# Mutations in a minibinder against a SpoIIAA-like protein

The target was a SpoIIAA-like protein from Comamonadaceae.

Target sequence: MGFQVDINRFVDYMEVVVSGPSDIKSFVDLVHDIEEDSLSWADRKVLVDLRHVAGQLDATEQVFLGELVAQQLPHLEKVASVVPAEQITRNSEAAARTHGMQLRVFVSHDEAVSWLREGAAA

Starting minibinder sequence: NRRKKLKRLKKTLEVAEDRYEDGAEEFLDFLEENGDSASNEEIIKEMEKFLSKDESLLEMFRELVEEL

Computed backbone of the complex, before any changes:
């Protein structure tokens, strides 16, 4: 049935915590759900915690997902995702960047949060 | 909730549009005109005419259509 998703609001970013089995359709649904929900979020910085997602997309799927994020989420300033260290790849990040979207993938939640806070007019 | 899923399918196909042969625009037009009334099998057959380059993405789109 897709991902289980919990949304947590922080003072300067939104956190989306995801669990369940990995497949491209579930990620596509997630991106569309975030697109619809984030129109009402006060913050344009989002952390997507994927550390509890079981399995991994292949490289073609990761590229497609990065392109989808760039197309569907251009109103978001930064999107950080956090994955287990053994799963880290750069395919989605590179694809999104090619289409003008700031998407980055981290293995450390703290580093992801720090990156979301960079460039703020603090 | 076929209309919401169909709208999402169209948006997802637009990501693929530049990567596929010229037929993608024709398929999107087909969906706009027939998506509410066509069976999922009919939609898959039309999709397969135009999305032949990448079997893994084609399979993803089949799964999306099967859930309409």
């Amino acid at each position: 049935m897709g991902f289980q998703v919990d949304i947590n609001r922080f003072v300067d970013y939104m956190e989306v915590v995801v669990s369940g089995p990995s497949d491209i359709k579930s990620f596509v649904d997630l991106v569309h759900d975030i697109e619809e929900d984030s129109l009402s979020w006060a913050d344009r910085k989002v952390l997507v915690d994927l550390r509890h997602v079981a399995g991994q997309l292949d490289a073609t799927e990761q590229v497609f997902l990065g392109e989808l994020v760039a197309q569907q989420l251009p109103h978001l300033e930064k999107v950080a995702s956090v994955v287990p260290a053994e799963q880290i790849t750069r395919n989605s990040e590179a694809a999104a960047r090619t289409h003008g979207m700031q998407l980055r993938v981290f293995v450390s939640h703290d580093e992801a949060v720090s990156w979301l806070r960079e460039g703020a007019a603090a | 909730n076929r209309r919401k899923k169909l709208k999402r399918l169209k948006k997802t196909l637009e990501v693929a549009e530049d990567r596929y042969e010229d037929g993608a625009e024709e398929f999107l037009d087909f969906l706009e005109e027939n998506g509410d009334s066509a069976s999922n099998e009919e939609i898959i057959k039309e999709m397969e005419k135009f999305l032949s380059k990448d079997e893994s993405l084609l399979e993803m789109f089949r799964e999306l259509v099967e859930e309409l």

All structures, and all verdicts on whether a mutation helped, harmed or preserved binding, were computed rather than measured.

## Trial 1: V65I

The mutation V65I, in helix 4 of the binder, was predicted to strengthen binding greatly relative to the starting design. Neither valine nor isoleucine made lasting contact with the target, and the change seen elsewhere was the loss of a salt bridge between binder Lys11 and target Glu35. The contacts therefore did not explain the gain, although the extra carbon of isoleucine may have improved the binder's internal packing. The V65I design became the baseline.

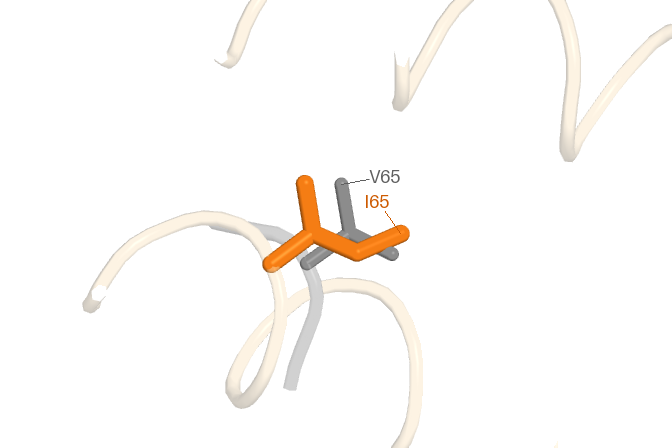
V65I, with the old side chain in gray and the new one in orange; target residues are blue in the close-ups, but none is near enough to appear here. These views use one predicted model apiece and draw its polar contacts as dashes; the text follows the consensus of the predictions, so the two can differ.

## Trial 2: V15I/R19Q

With V15I in helix 1 and R19Q in the following loop, computed binding went down sharply. Binder Ile15 lay against the same target residues as the valine had: Phe64, Glu67, Leu68 and Gln71. Binder Arg19 had rested on target Phe64 and formed a salt bridge with target Glu67, whereas the neutral glutamine only grazed target Val63 and Glu67. Binder Arg8 also traded its salt bridge with target Asp33 for a hydrogen bond to the backbone of target His32. The drop could not be assigned to either mutation alone, and neither was kept.

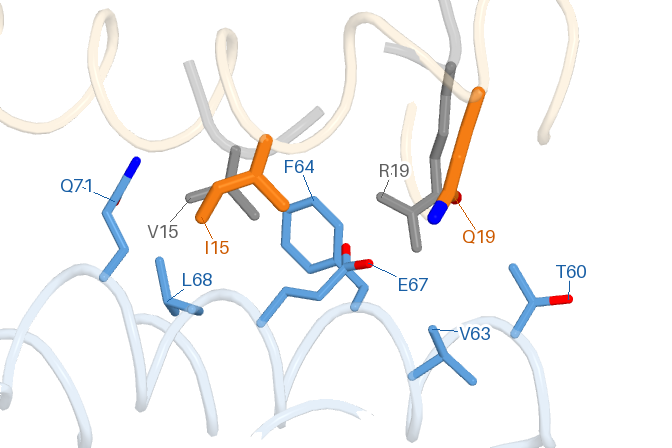
V15I/R19Q with target Thr60, Val63, Phe64, Glu67, Leu68 and Gln71.

## Trial 3: R8H

R8H, in helix 1, left the binder less likely to bind, by the model. Binder Arg8 had leaned on target His32 while forming salt bridges with target Asp33 and Glu36. Histidine stayed against His32, hydrogen-bonded to it and reached target Val28, but those salt bridges disappeared. A short, mostly neutral ring probably suited this acidic patch less well than a long cation, even though binder Lys11 regained its pairing with target Glu35. The baseline kept Arg8.

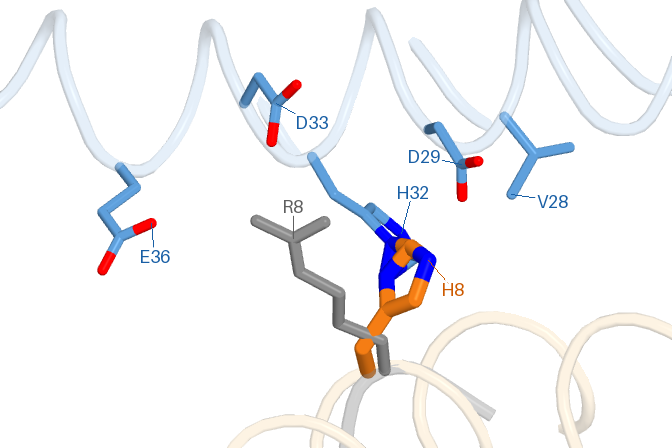
R8H with target Val28, Asp29, His32, Asp33 and Glu36.

## Trial 4: V15M/L64F

This trial combined V15M in helix 1 with L64F in helix 4, and predicted affinity was much lower. Binder Met15 kept the valine's target neighbors, Phe64, Glu67, Leu68 and Gln71. The new phenylalanine at binder position 64 retained the leucine's contact with target Lys25 and added target Val28. One or both larger side chains may have fitted poorly despite keeping their contacts, but the trial did not separate them. The baseline was unchanged.

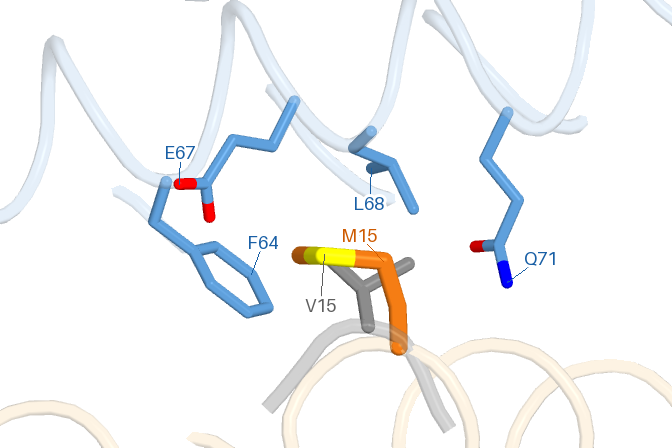
V15M with target Phe64, Glu67, Leu68 and Gln71.

## Trial 5: T12F/R19K

For T12F in helix 1 together with R19K in the loop, the predicted effect was strongly negative. In the baseline, binder Thr12 and Arg19 both touched target Phe64, and the arginine also paired with target Glu67. The mutant could not be placed reliably on the target, so its contacts were unknown. Crowding by an aromatic ring in place of a small threonine was plausible, though R19K could also have contributed. Both mutations were dropped.

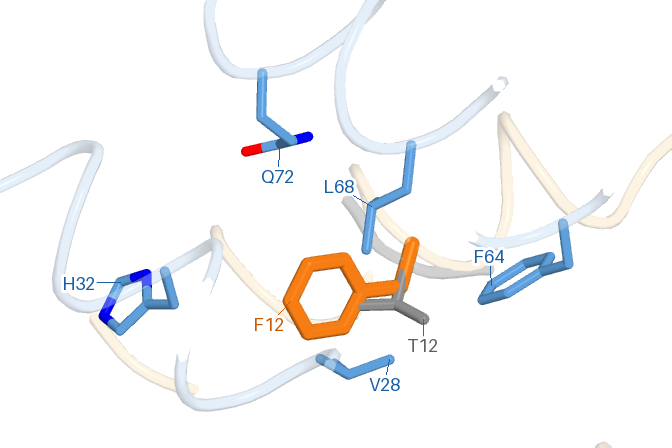
T12F with target Val28, His32, Phe64, Leu68 and Gln72.

## Trial 6: M60R/L64V

The helix 4 mutations M60R/L64V were predicted to weaken binding severely. Binder Met60 had covered a largely nonpolar surface formed by target Ile24, Lys25, Val28 and Phe64, with binder Leu64 also lying against that lysine. The mutant's modelled position was too uncertain to yield new contacts. Arginine would bring a charge onto a greasy patch beside a like-charged lysine, and valine has less reach than leucine, so either could have been costly. The baseline stood.

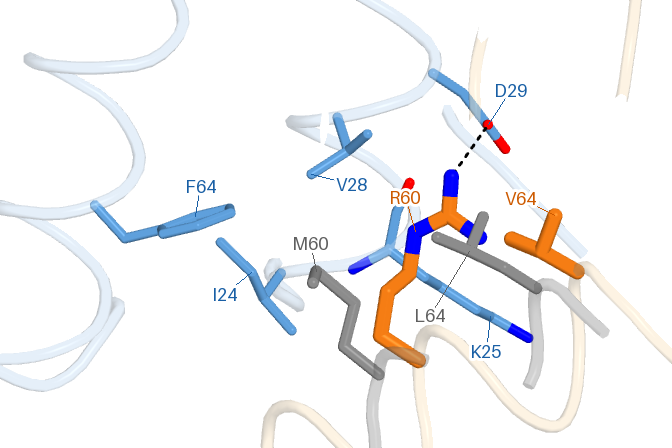
M60R/L64V with target Ile24, Lys25, Val28, Asp29 and Phe64.

## Trial 7: S56N

After S56N, early in helix 4, computed binding fell far below the baseline. Binder Ser56 had sat against target Glu61, while asparagine only brushed target Thr60. Further along the helix, binder Met60 lost target Lys25 and Val28, and binder Glu63 also lost target Lys25. This suggested that the small serine helped seat helix 4 on the target. Ser56 was retained.

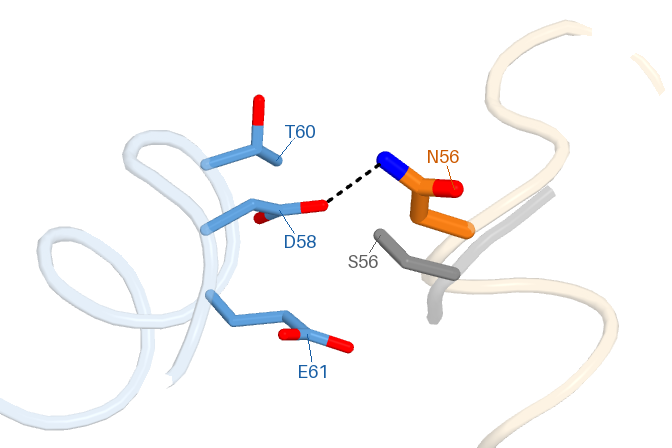
S56N with target Asp58, Thr60 and Glu61.

## Trial 8: E14K

The charge reversal E14K, in helix 1, left predicted affinity about the same. Binder Glu14 had made only glancing contact with target Gln71, and the lysine found no consistent partner. The salt bridge from binder Lys11 to target Glu35 returned without evident benefit. Position 14 seemed too peripheral for its charge to matter much, and the mutation was not carried forward.

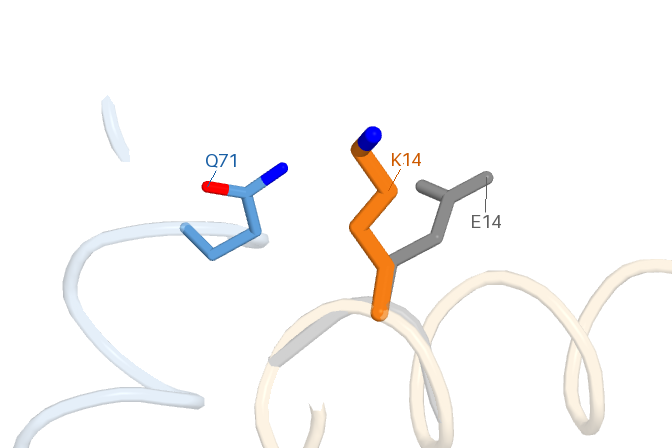
E14K with target Gln71.

## Trial 9: R19G

R19G, which removed a loop side chain, made the design more likely to bind, by the model. Glycine gave up the arginine's contact with target Phe64 and its salt bridge with target Glu67. However, neighboring binder Tyr20 now met target Thr60 and hydrogen-bonded to the backbone of target Phe64. Binder Val15 lost touch with target Glu67 and Gln71, and binder Asp18 came near the like charge of target Glu67.

Glycine permits backbone angles that other residues disfavor, so it may have let the loop position Tyr20 well enough to outweigh these costs. The baseline became V65I/R19G.

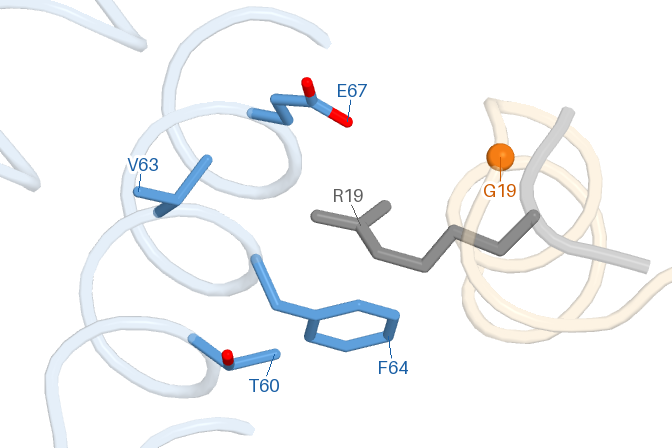
R19G with target Thr60, Val63, Phe64 and Glu67.

## Trial 10: M47L

M47L, in helix 3, had a large negative predicted effect. Neither side chain engaged the target directly, yet the changes that had accompanied R19G were reversed. Binder Tyr20 lost target Thr60 and its bond to the target Phe64 backbone, binder Val15 returned to target Glu67 and Gln71, and binder Asp18 moved away from that glutamate. Replacing a flexible methionine with branched leucine may have altered internal packing enough to shift the loop. Met47 stayed in the baseline.

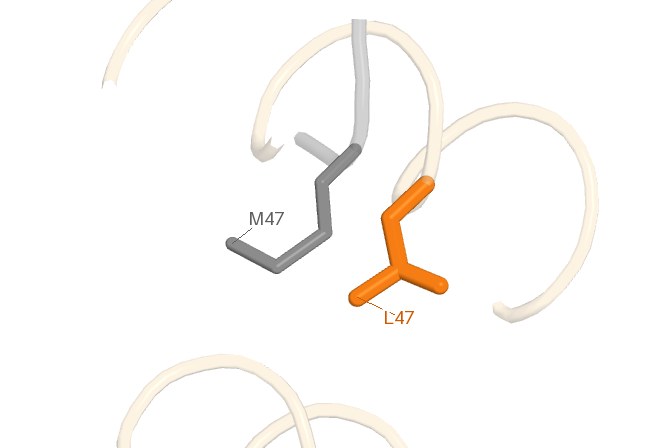
M47L, with no target residue near enough to be drawn.

## Trial 11: K4R/E67D

With K4R in helix 1 and E67D in helix 4, both preserving charge, predicted affinity was lower. Binder Arg4 kept the lysine's salt bridge with target Glu36 and added one with target Asp33. Binder Asp67 lay against target Lys25 and, like the glutamate before it, paired with that lysine while sitting near the like charge of target Asp29.

Elsewhere, binder Glu63 approached target Asp23, a possible repulsion, and binder Tyr20 lost target Thr60. Binder Val15 regained target Gln71, and binder Asp18 moved clear of target Glu67. These mixed changes did not single out either mutation, and the pair was not adopted.

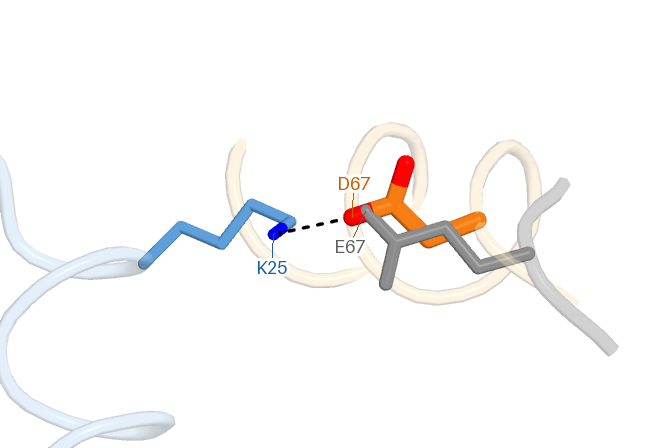
The binder mutation E67D with target Lys25.

## Trial 12: S56P

S56P, in helix 4, was predicted to weaken binding greatly. In this baseline, binder Ser56 hydrogen-bonded to target Glu61. Proline, which cannot donate a hydrogen bond, rested on target Thr60 instead. Binder Tyr20 lost Thr60 and its bond to the target Phe64 backbone, and added contacts from binder Val15 and Glu67 did not compensate. Together with S56N, the result suggested that serine's fit against target Glu61 mattered. The baseline kept its serine.

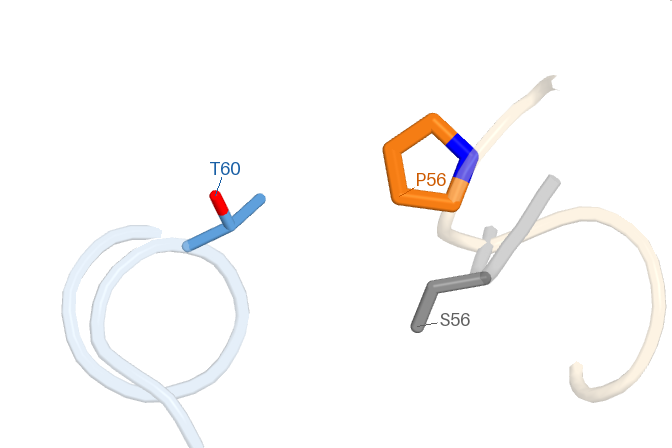
S56P with target Thr60, the old binder overlaid on the new pose.

## Trial 13: N34H

The helix 2 mutation N34H sent computed binding steeply down. Neither asparagine nor histidine had a stable target partner. Binder Asp18 was no longer close to target Glu67, which should if anything have eased repulsion, so the contacts left the result unexplained. The mutation was discarded.

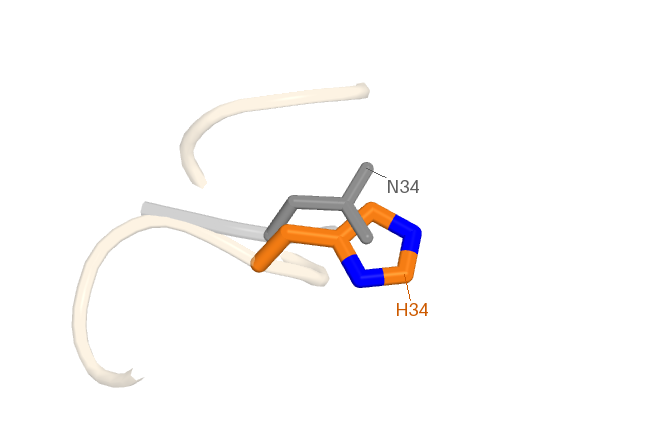
N34H, with no target residue within drawing range.

## Trial 14: K4R

On its own, K4R left computed binding essentially unchanged. Binder Arg4 again formed salt bridges from helix 1 to target Asp33 and Glu36, and it also lay against Glu36, the lysine's partner. Surface salt bridges compete with water, which may be why the added one brought little. The result suggested that the decline in trial 11 came from E67D or from the combination. The baseline retained Lys4.

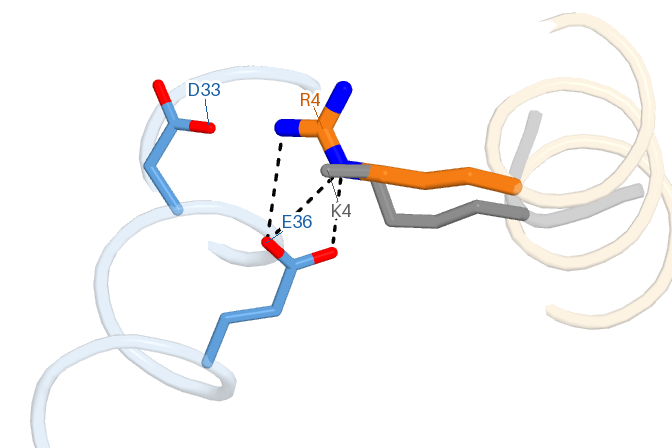
K4R with target Asp33 and Glu36.

## Trial 15: L64F

L64F alone, in helix 4, made the design far less likely to bind, by the model. As in trial 4, phenylalanine reached target Val28 in addition to the leucine's partner, target Lys25. Binder Val15 regained target Glu67 and Gln71, but binder Tyr20 lost its contact with target Thr60 and a hydrogen bond to target Glu67. The bulky ring may have changed how the binder sat. L64F could thus have accounted for the drop in trial 4, though the baseline differed and V15M was never isolated. Leu64 was kept.

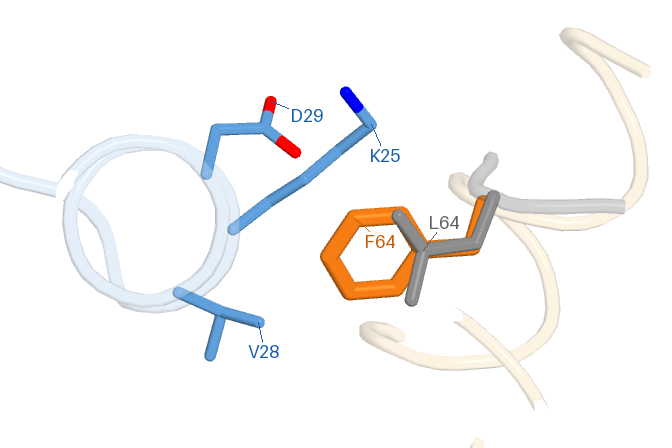
L64F with target Lys25, Val28 and Asp29.

## Trial 16: D18N/E25K

D18N in the loop and E25K in helix 2 were together predicted to strengthen binding. Binder Asp18 had held a negative charge near target Glu67, whereas the neutral asparagine merely skimmed that residue. Binder position 25 had no persistent target contact as either glutamate or lysine. Relief of repulsion was a plausible reason for the gain, but E25K might also have acted through the binder's fold or overall charge, so neither could take sole credit. Both entered the baseline.

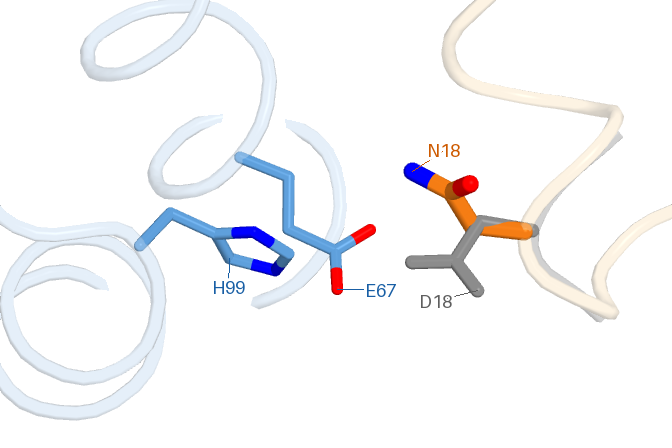
D18N with target Glu67 and His99.

## The resulting design: V65I/R19G/D18N/E25K

The best design overall carried V65I/R19G/D18N/E25K. Its predicted affinity was much higher than that of the starting design, and its interface was modelled with confidence.

Final sequence: NRRKKLKRLKKTLEVAENGYEDGAKEFLDFLEENGDSASNEEIIKEMEKFLSKDESLLEMFRELIEEL

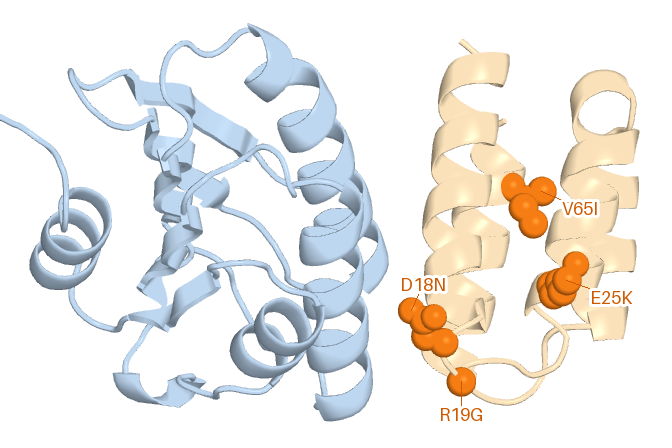
The whole final complex, with the target in pale blue, the binder in pale orange and the side chains that differ from the start as orange spheres.

## What the predictions favored

The modelled interface centered on target Phe64, surrounded by binder Thr12, Val15, Tyr20, Leu57 and Met60. The predictions favored compact side chains at binder positions 12 and 15, a flexible nonpolar one at 60 and leucine at 64. Designs with more bulk at 12 or 15, or a charge at 60, fared much worse, although each carried a second mutation. Phenylalanine at binder position 64 was disfavored even alone.

Around this center, the predictions favored binder Arg8 for target Asp33 and Glu36, either lysine or arginine at binder position 4, and binder Ser56 for target Glu61. Glutamate at binder position 67 probably suited target Lys25 better than aspartate. The preferred loop had glycine at 19, Tyr20 hydrogen-bonded to the target and, tentatively, a neutral residue at 18.

Away from the interface, the predictions favored binder Ile65 and argued against M47L and N34H, so positions without target contacts were not safe to treat as free to vary.